Designing a helical minibinder against ThiS

The target is thiamine biosynthesis protein ThiS from unclassified Candidatus Rokubacteria: MKVILRNPKREVQVAGGRRVKDVLRELEIIPETVLVIRGDTLVTADQMVTDDDTIELRPVMSGGSASRGAPRGEASGEMIGDAS

The starting binder is: PSEKDIKILKKLVKKIANRYKNLDKEERIRRLEQIIDDLENDDTDNPWIKRILRILIRLLKKVIKKIKKQQ

Computed backbone of the complex, before any changes:
């Protein structure tokens, strides 16, 4: 599945077939710090996502950590295209 | 935004407020105001996202008003 991150804006590929909270845990993101958007709807951390899903994570807390990105376990970050 | 989306935003606001529960009143307000400022500066072209952020800001401002009224 594709996860669209921000600050900086980037895309990562992760496994679906699990709950949003498990995806966020792999990305080292605290669930309360982001809005999870799937298309034109919000989703909760308890909802399931599939490998065909795309979600966007928009930060709602700027809590002073510059390392909120995924410092480990992130996909190799080779962008297929700039999403700007 | 749907009724479900608003319910999710209300839950998120409660979780955010709960994170600062152990701070004093002034510091809780400052943290919430910082979040609002960041949301107001979000640069998005998506009208749906703009609406979501506007509702979230409104809910956070209501929390601040409650804190200010308590003692």
């Amino acid at each position: 599945m594709k996860v669209i991150l921000r600050n900086p804006k980037r895309e990562v590929q992760v496994a679906g077939g699990r709950r949003v909270k498990d995806v966020l845990r792999e990305l080292e993101i605290i669930p309360e710090t982001v809005l999870v958007i799937r298309g034109d709807t919000l989703v909760t951390a308890d909802q399931m996502v599939t490998d065909d899903d795309t979600i966007e994570l928009r930060p709602v807390m700027s809590g002073g950590s510059a390392s909120r990105g995924a410092p480990r376990g992130e996909a190799s970050g080779e962008m297929i295209g700039d999403a700007s | 935004p749907s009724e479900k989306d608003i319910k999710i935003l209300k839950k998120l606001v409660k979780k955010i407020a709960n994170r600062y529960k152990n701070l004093d009143k002034e510091e809780r307000i400052r943290r919430l105001e910082q979040i609002i400022d960041d949301l107001e500066n979000d640069d998005t072209d998506n009208p749906w996202i703009k609406r979501i952020l506007r509702i979230l800001i409104r809910l956070l401002k209501k929390v601040i008003k409650k804190i200010k009224k308590q003692q």

The site includes target strand residues L35, I37 and R58, helical E32, and the loop stretches D40–T44 and V60–S62. All structures and binding outcomes here are computational predictions, and none has been measured in a laboratory. Mutations always refer to the binder. Each candidate is built on and compared with the incumbent, the best design so far.

What does D5S+L9Y+I35A+I52V do to the starting binder? It ranks far lower, with no reliable bound structure. Binder D5, L9 and I52 originally meet target L42, and binder I35 meets target M61. Disturbing both patches may be too much, but no single mutation can be blamed.

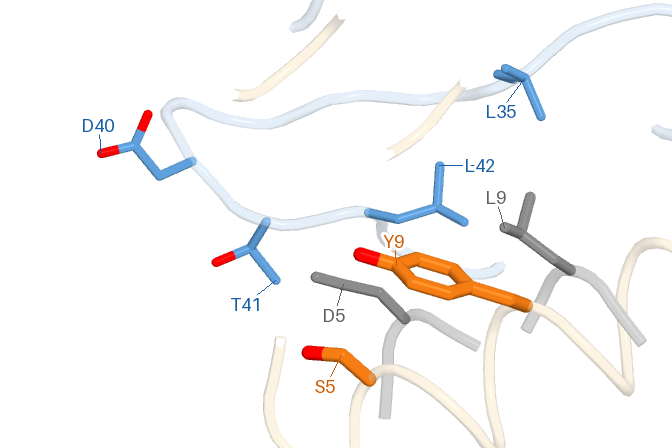
D5S and L9Y near target T41 and L42, with old side chains gray, new ones orange and target residues blue. Each close-up shows one of several predicted models, with close polar atoms joined by dashes; the text goes by what most predictions agree on, which may be fewer bonds.

How does D5E+I8L+L53R fare? Predicted affinity decreases sharply. Binder D5 hydrogen-bonds to target T41 and the L42 backbone, whereas the longer glutamate only grazes them. Binder L8 loses target V43, and R53 finds no lasting partner. This loop may demand a close fit.

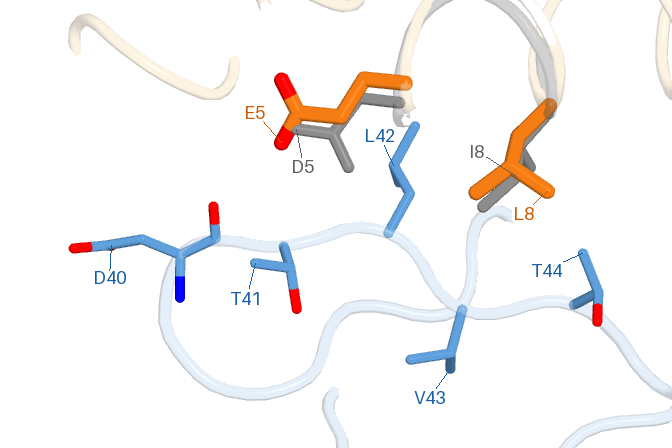
I8L and D5E by target D40–T44, with the old binder overlaid on the new pose.

What about R19Y+D42Q? The ranking is essentially unchanged, so the incumbent stays. Binder Y19 lies against target M61 as arginine did. Binder Q42 trades a salt bridge with target R58 for hydrogen bonds to R58 and the P59 backbone, possibly an even exchange.

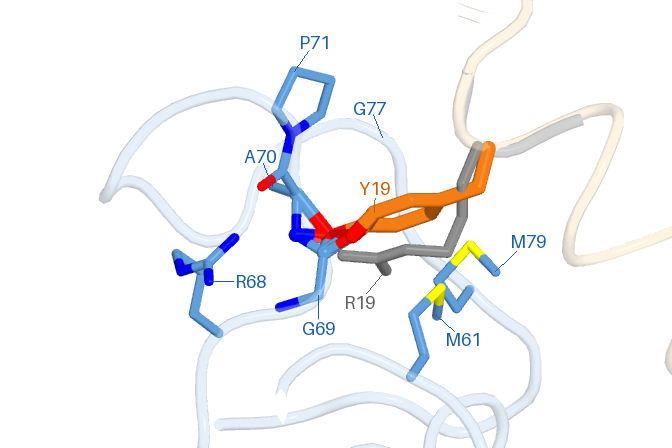
R19Y near target M61 and R68, with the old binder overlaid on the new pose.

How does the calculation treat W48Y+I52F? It disfavors the pair. Binder W48 in helix 3 spans target I37, D40, T41 and L42, while the smaller tyrosine keeps only D40. Binder F52 extends to target D40 and T41, but apparently cannot replace the broad indole ring.

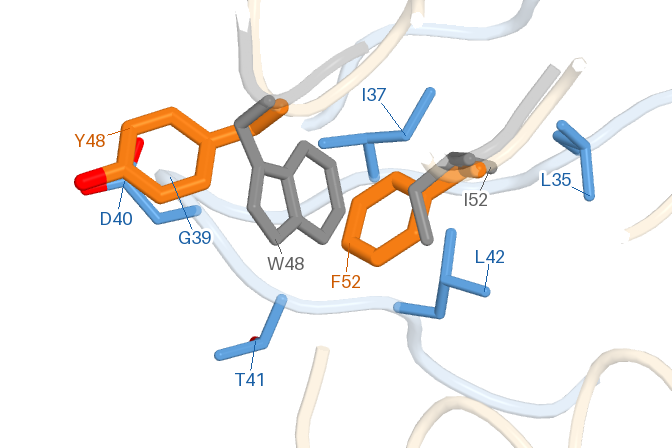
I52F and W48Y beside target I37, D40, T41 and L42.

Where does R19S+I49M rank? About level with the incumbent, which is retained. Binder M49 preserves the packing against target I37 and R58. Binder S19 nearly loses target M61, but neighboring binder Y20 now rests on it, perhaps compensating.

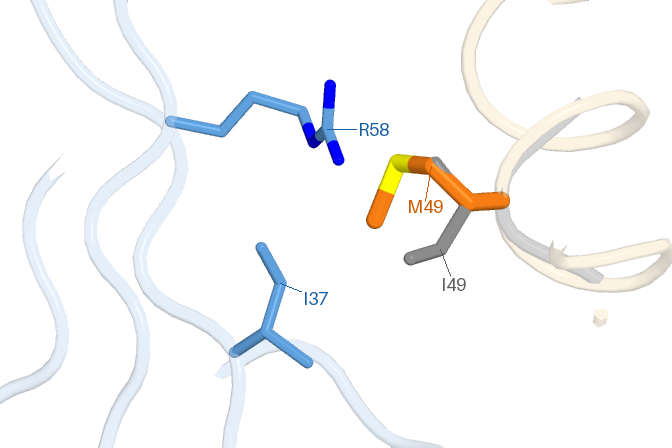
I49M with target I37 and R58, the old binder overlaid on the new pose.

What follows from D5L+R19F+D38T+I49E? The set is computed to be highly unfavorable, and no dependable pose emerges. Leucine cannot make the side-chain hydrogen bonds of binder D5, and E49 puts charge where isoleucine touched hydrophobic target I37. Either could matter, as could altering binder D38's bond to target S62 or R19's packing.

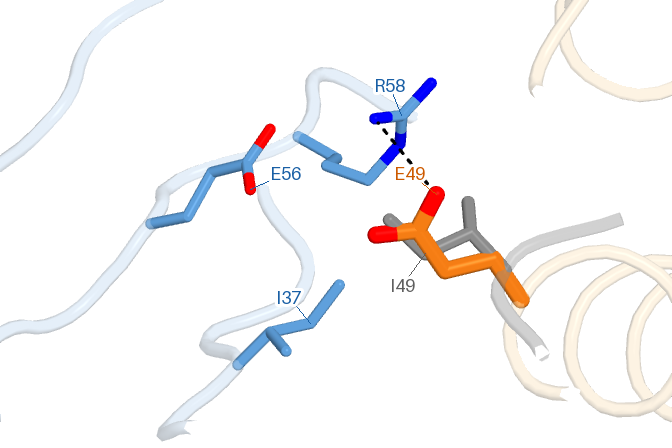
I49E near target I37, E56 and R58.

What is the effect of K4D+D42E+I52V? The calculation sees little difference, and the incumbent stands. Binder E42 keeps the salt bridge to target R58, V52 still meets target L42, and position 4 was only marginally in contact. Binder D5's hydrogen bond to target T41 disappears, so that bond alone seems dispensable.

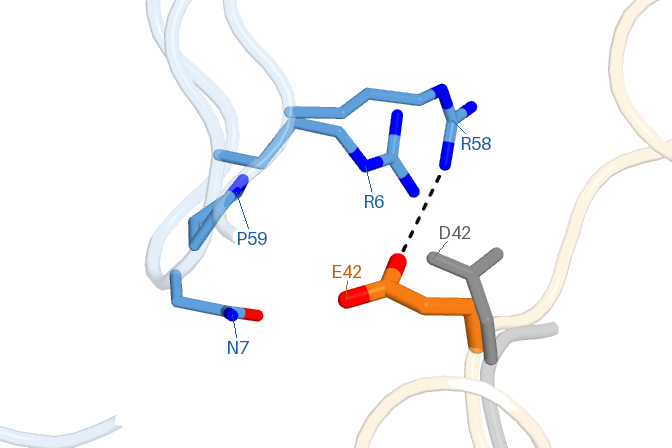
D42E beside target R58 and P59.

And I8V+L12Y+D42E? This candidate ranks lower. Binder Y12 adds packing on target V34 and V60 and hydrogen bonds to the E32 and V34 backbone. However, the shorter V8 loses target V43, and binder D5 and L56 lose packing too. Since D42E was just tolerated, the helix 1 mutations are the likelier cause.

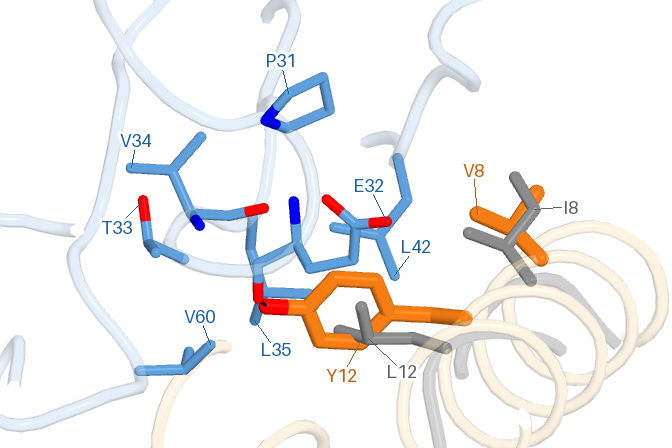
L12Y and I8V among target E32, V34, L35, L42 and V60.

How does D5Q+R19Y+L39F+W48H compare? It is strongly disfavored by the calculation, which cannot place it reliably. R19Y was tolerated earlier, so suspicion falls on the others: binder D5 and W48 both held the loop around target L42, and binder L39 sat against target V60.

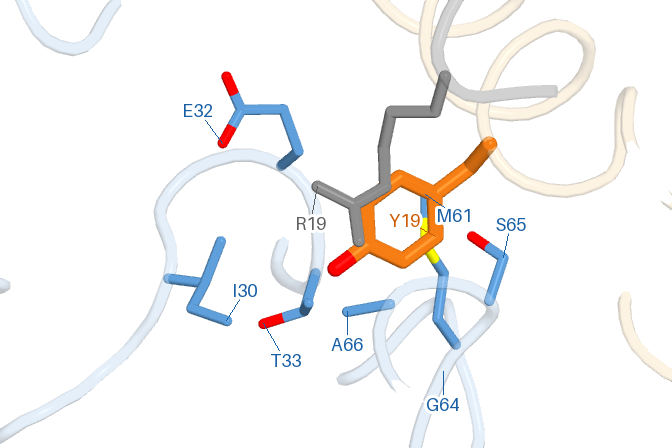
R19Y near target I30, E32 and M61.

What happens with K4Q+L9F? Predicted affinity decreases steeply, leaving no credible pose. Binder K4 hardly touches the target and has already accepted aspartate, whereas L9 contacts target L42. Together with the L9Y candidate, this suggests that an aromatic ring is too bulky at position 9.

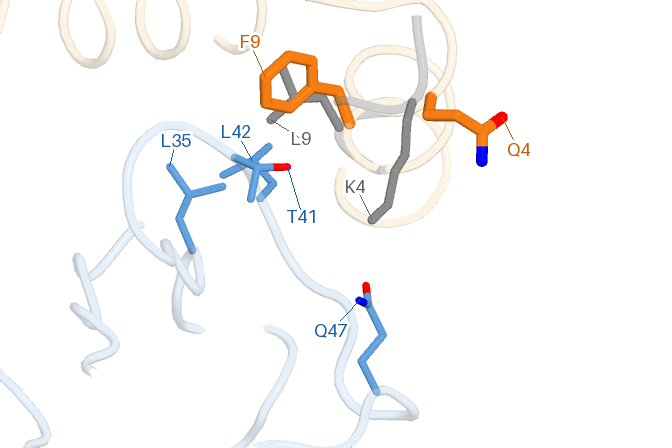
L9F and K4Q near target L42 and Q47, with the variant placed on the earlier design's pose.

Where does K11Y+R19Y+Y20F land? It ranks higher and becomes the incumbent. Binder Y19 now reaches beyond target M61 to I30, E32, A66 and R68, hydrogen-bonding to the A66 backbone. Binder F20 settles onto target M61, and Y11 brushes target D46. Rings plausibly suit the flexible, nonpolar methionine, but R19Y brought no gain earlier, so the credit stays with the combination.

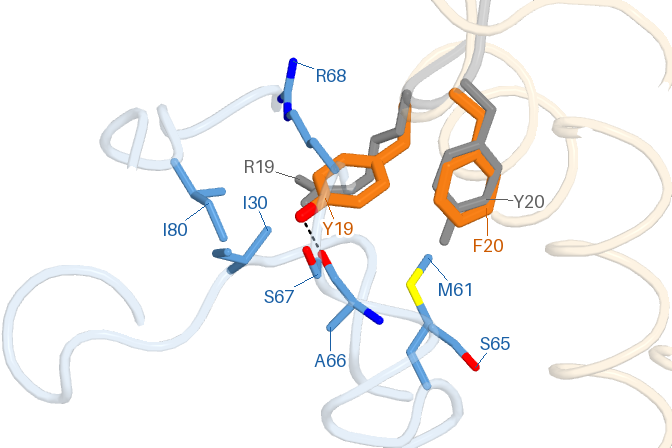
R19Y and Y20F around target I30, M61, A66 and R68, with the old binder overlaid on the new pose.

What does K15E+Q34L+I52L do to this incumbent? The calculation disfavors it. Binder K15 lay against target E32, so glutamate brings like charges together, a probable penalty. Binder L34 gains packing on target S65, and L52 keeps target L42, but binder D5 and W48 lose their packing on that leucine.

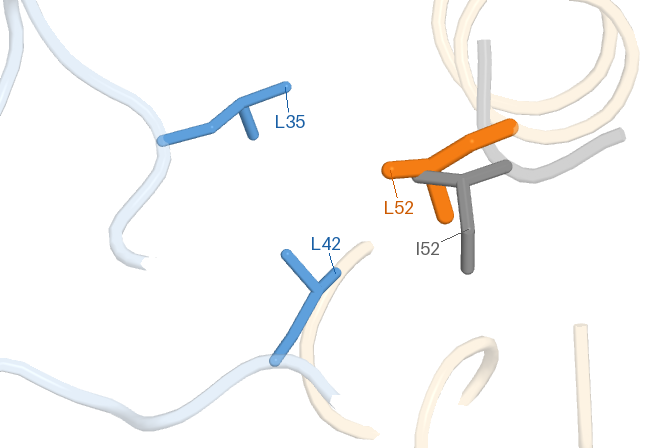
I52L beside target L35 and L42.

How about K4I+E27M? Predicted affinity decreases. Neither new side chain holds a steady target contact. Elsewhere, binder Y19 loses target R68, and binder R31 loses a hydrogen bond to the target S67 backbone. The contacts do not explain how these mutations cause that.

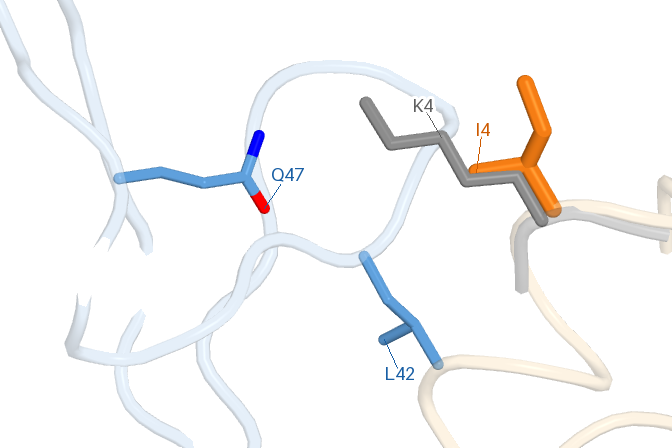
K4I near target L42 and Q47.

What comes of D38N+D42Q? The pair is computed to be favorable and is carried forward. Binder position 38 switches its hydrogen bonds from target S62 to the backbone of P59 and V60. Binder Q42 replaces the salt bridge with hydrogen bonds to target R58 and the P59 backbone. Amides, unlike carboxylates, can donate to backbone carbonyls, which may explain the gain, although D42Q gave none alongside R19Y.

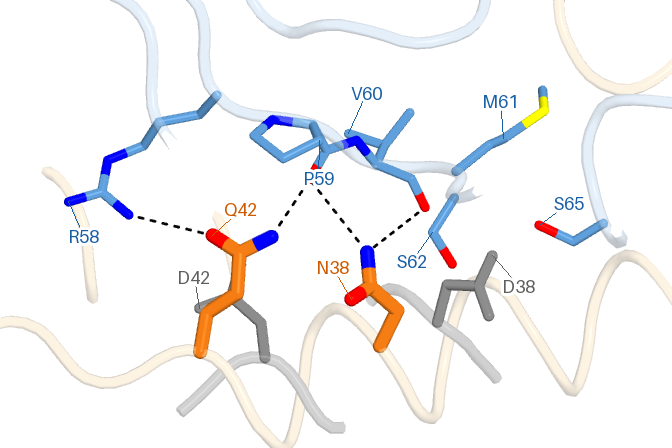
D38N and D42Q along target R58–S62.

How is D5L+I16N+R31I+T44Y judged? It ranks far lower and has no trustworthy pose. Besides removing binder D5 again, it makes position 16 polar beside target M61 and removes the arginine that bonded to the target S65 backbone. Binder T44 only skimmed target R58. The effects cannot be separated.

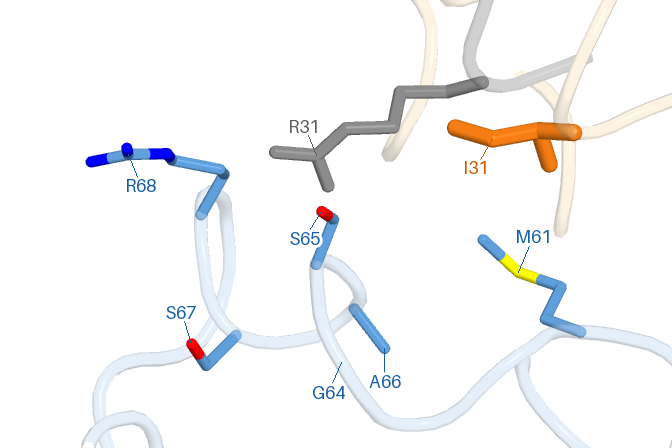
R31I near target S65, S67 and R68.

What results from L12F+K15R+I35L+L53Y? Predicted affinity increases, making this the incumbent. Binder F12 covers target E32, V34, L35 and V60, where leucine met only L35. Binder Y53 turns a faint touch on target L35 into packing and hydrogen-bonds to target R58, which binder Q42 releases. Binder R15 retains the salt bridge to target E32, and binder L35 keeps target V60 and M61. Fuller hydrophobic coverage is a likely reason, though Y12's wider reach did not rescue its candidate.

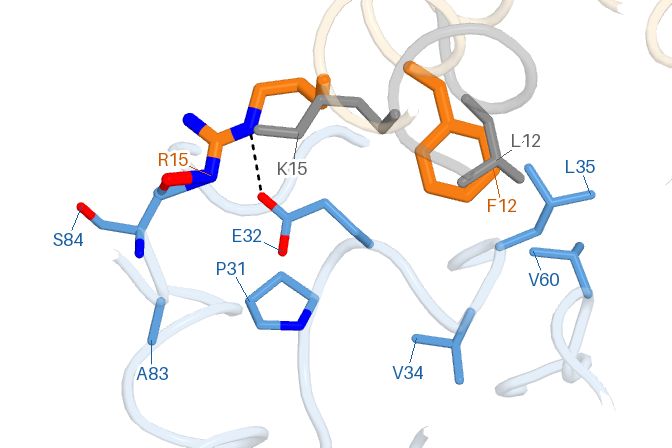
L12F and K15R by target E32, V34, L35 and V60.

What does I8M+F12D+L35A+Y53D bring? The calculation disfavors it heavily and finds no convincing complex. Aspartates replace both rings that lay on target L35, alanine shortens the side chain on target V60 and M61, and methionine alters the contact with target L42–T44. Burying charge and losing packing would both plausibly hurt.

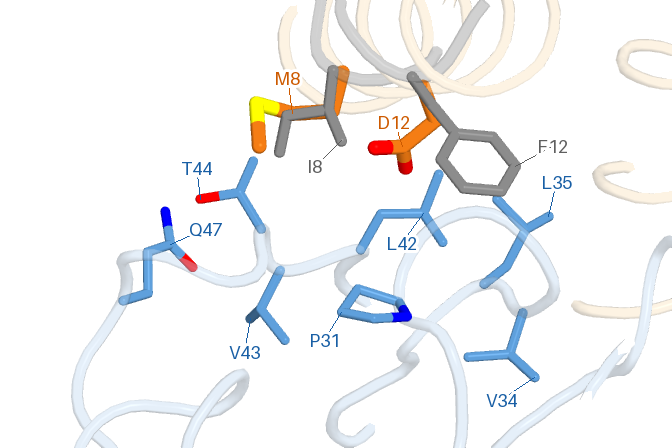
I8M and F12D near target V34, L35, L42 and V43.

The best design overall carries K11Y+R19Y+Y20F, D38N+D42Q and L12F+K15R+I35L+L53Y. It ranks far higher than the start, with a confidently predicted interface: PSEKDIKILKYFVKRIANYFKNLDKEERIRRLEQLIDNLENQDTDNPWIKRIYRILIRLLKKVIKKIKKQQ

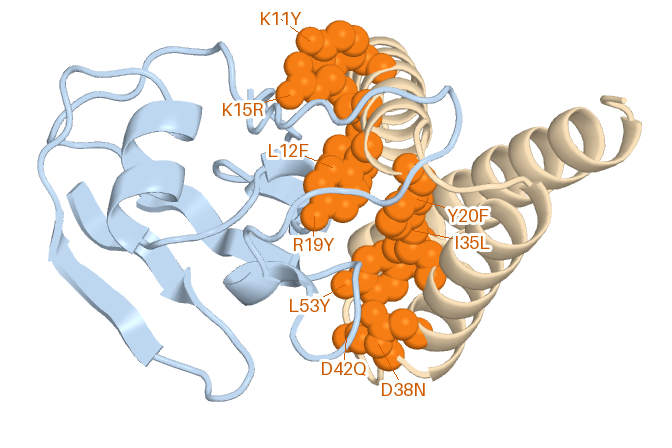
The final complex, with the target pale blue, the binder pale orange and side chains that differ from the start as orange spheres.

For this target, the predictions favor broad hydrophobic coverage edged with polar contacts. Around target L42, they favor keeping binder D5, I8, L9 and W48. Target L35, V60 and M61 suit binder F12, I16, Y19, F20, L35, L39 and Y53. At the edges, the preferred design has positive binder R15 against target E32, N38 bonding to the target V60 backbone, Y11 bonding to target D46, and I49 and Y53 meeting target R58.

The predictions argue against replacing binder D5, rings at position 9, smaller side chains at 35 or 48, negative charge facing target E32, and charges on the hydrophobic patch. Because every candidate combines mutations, these single-position preferences remain inferences.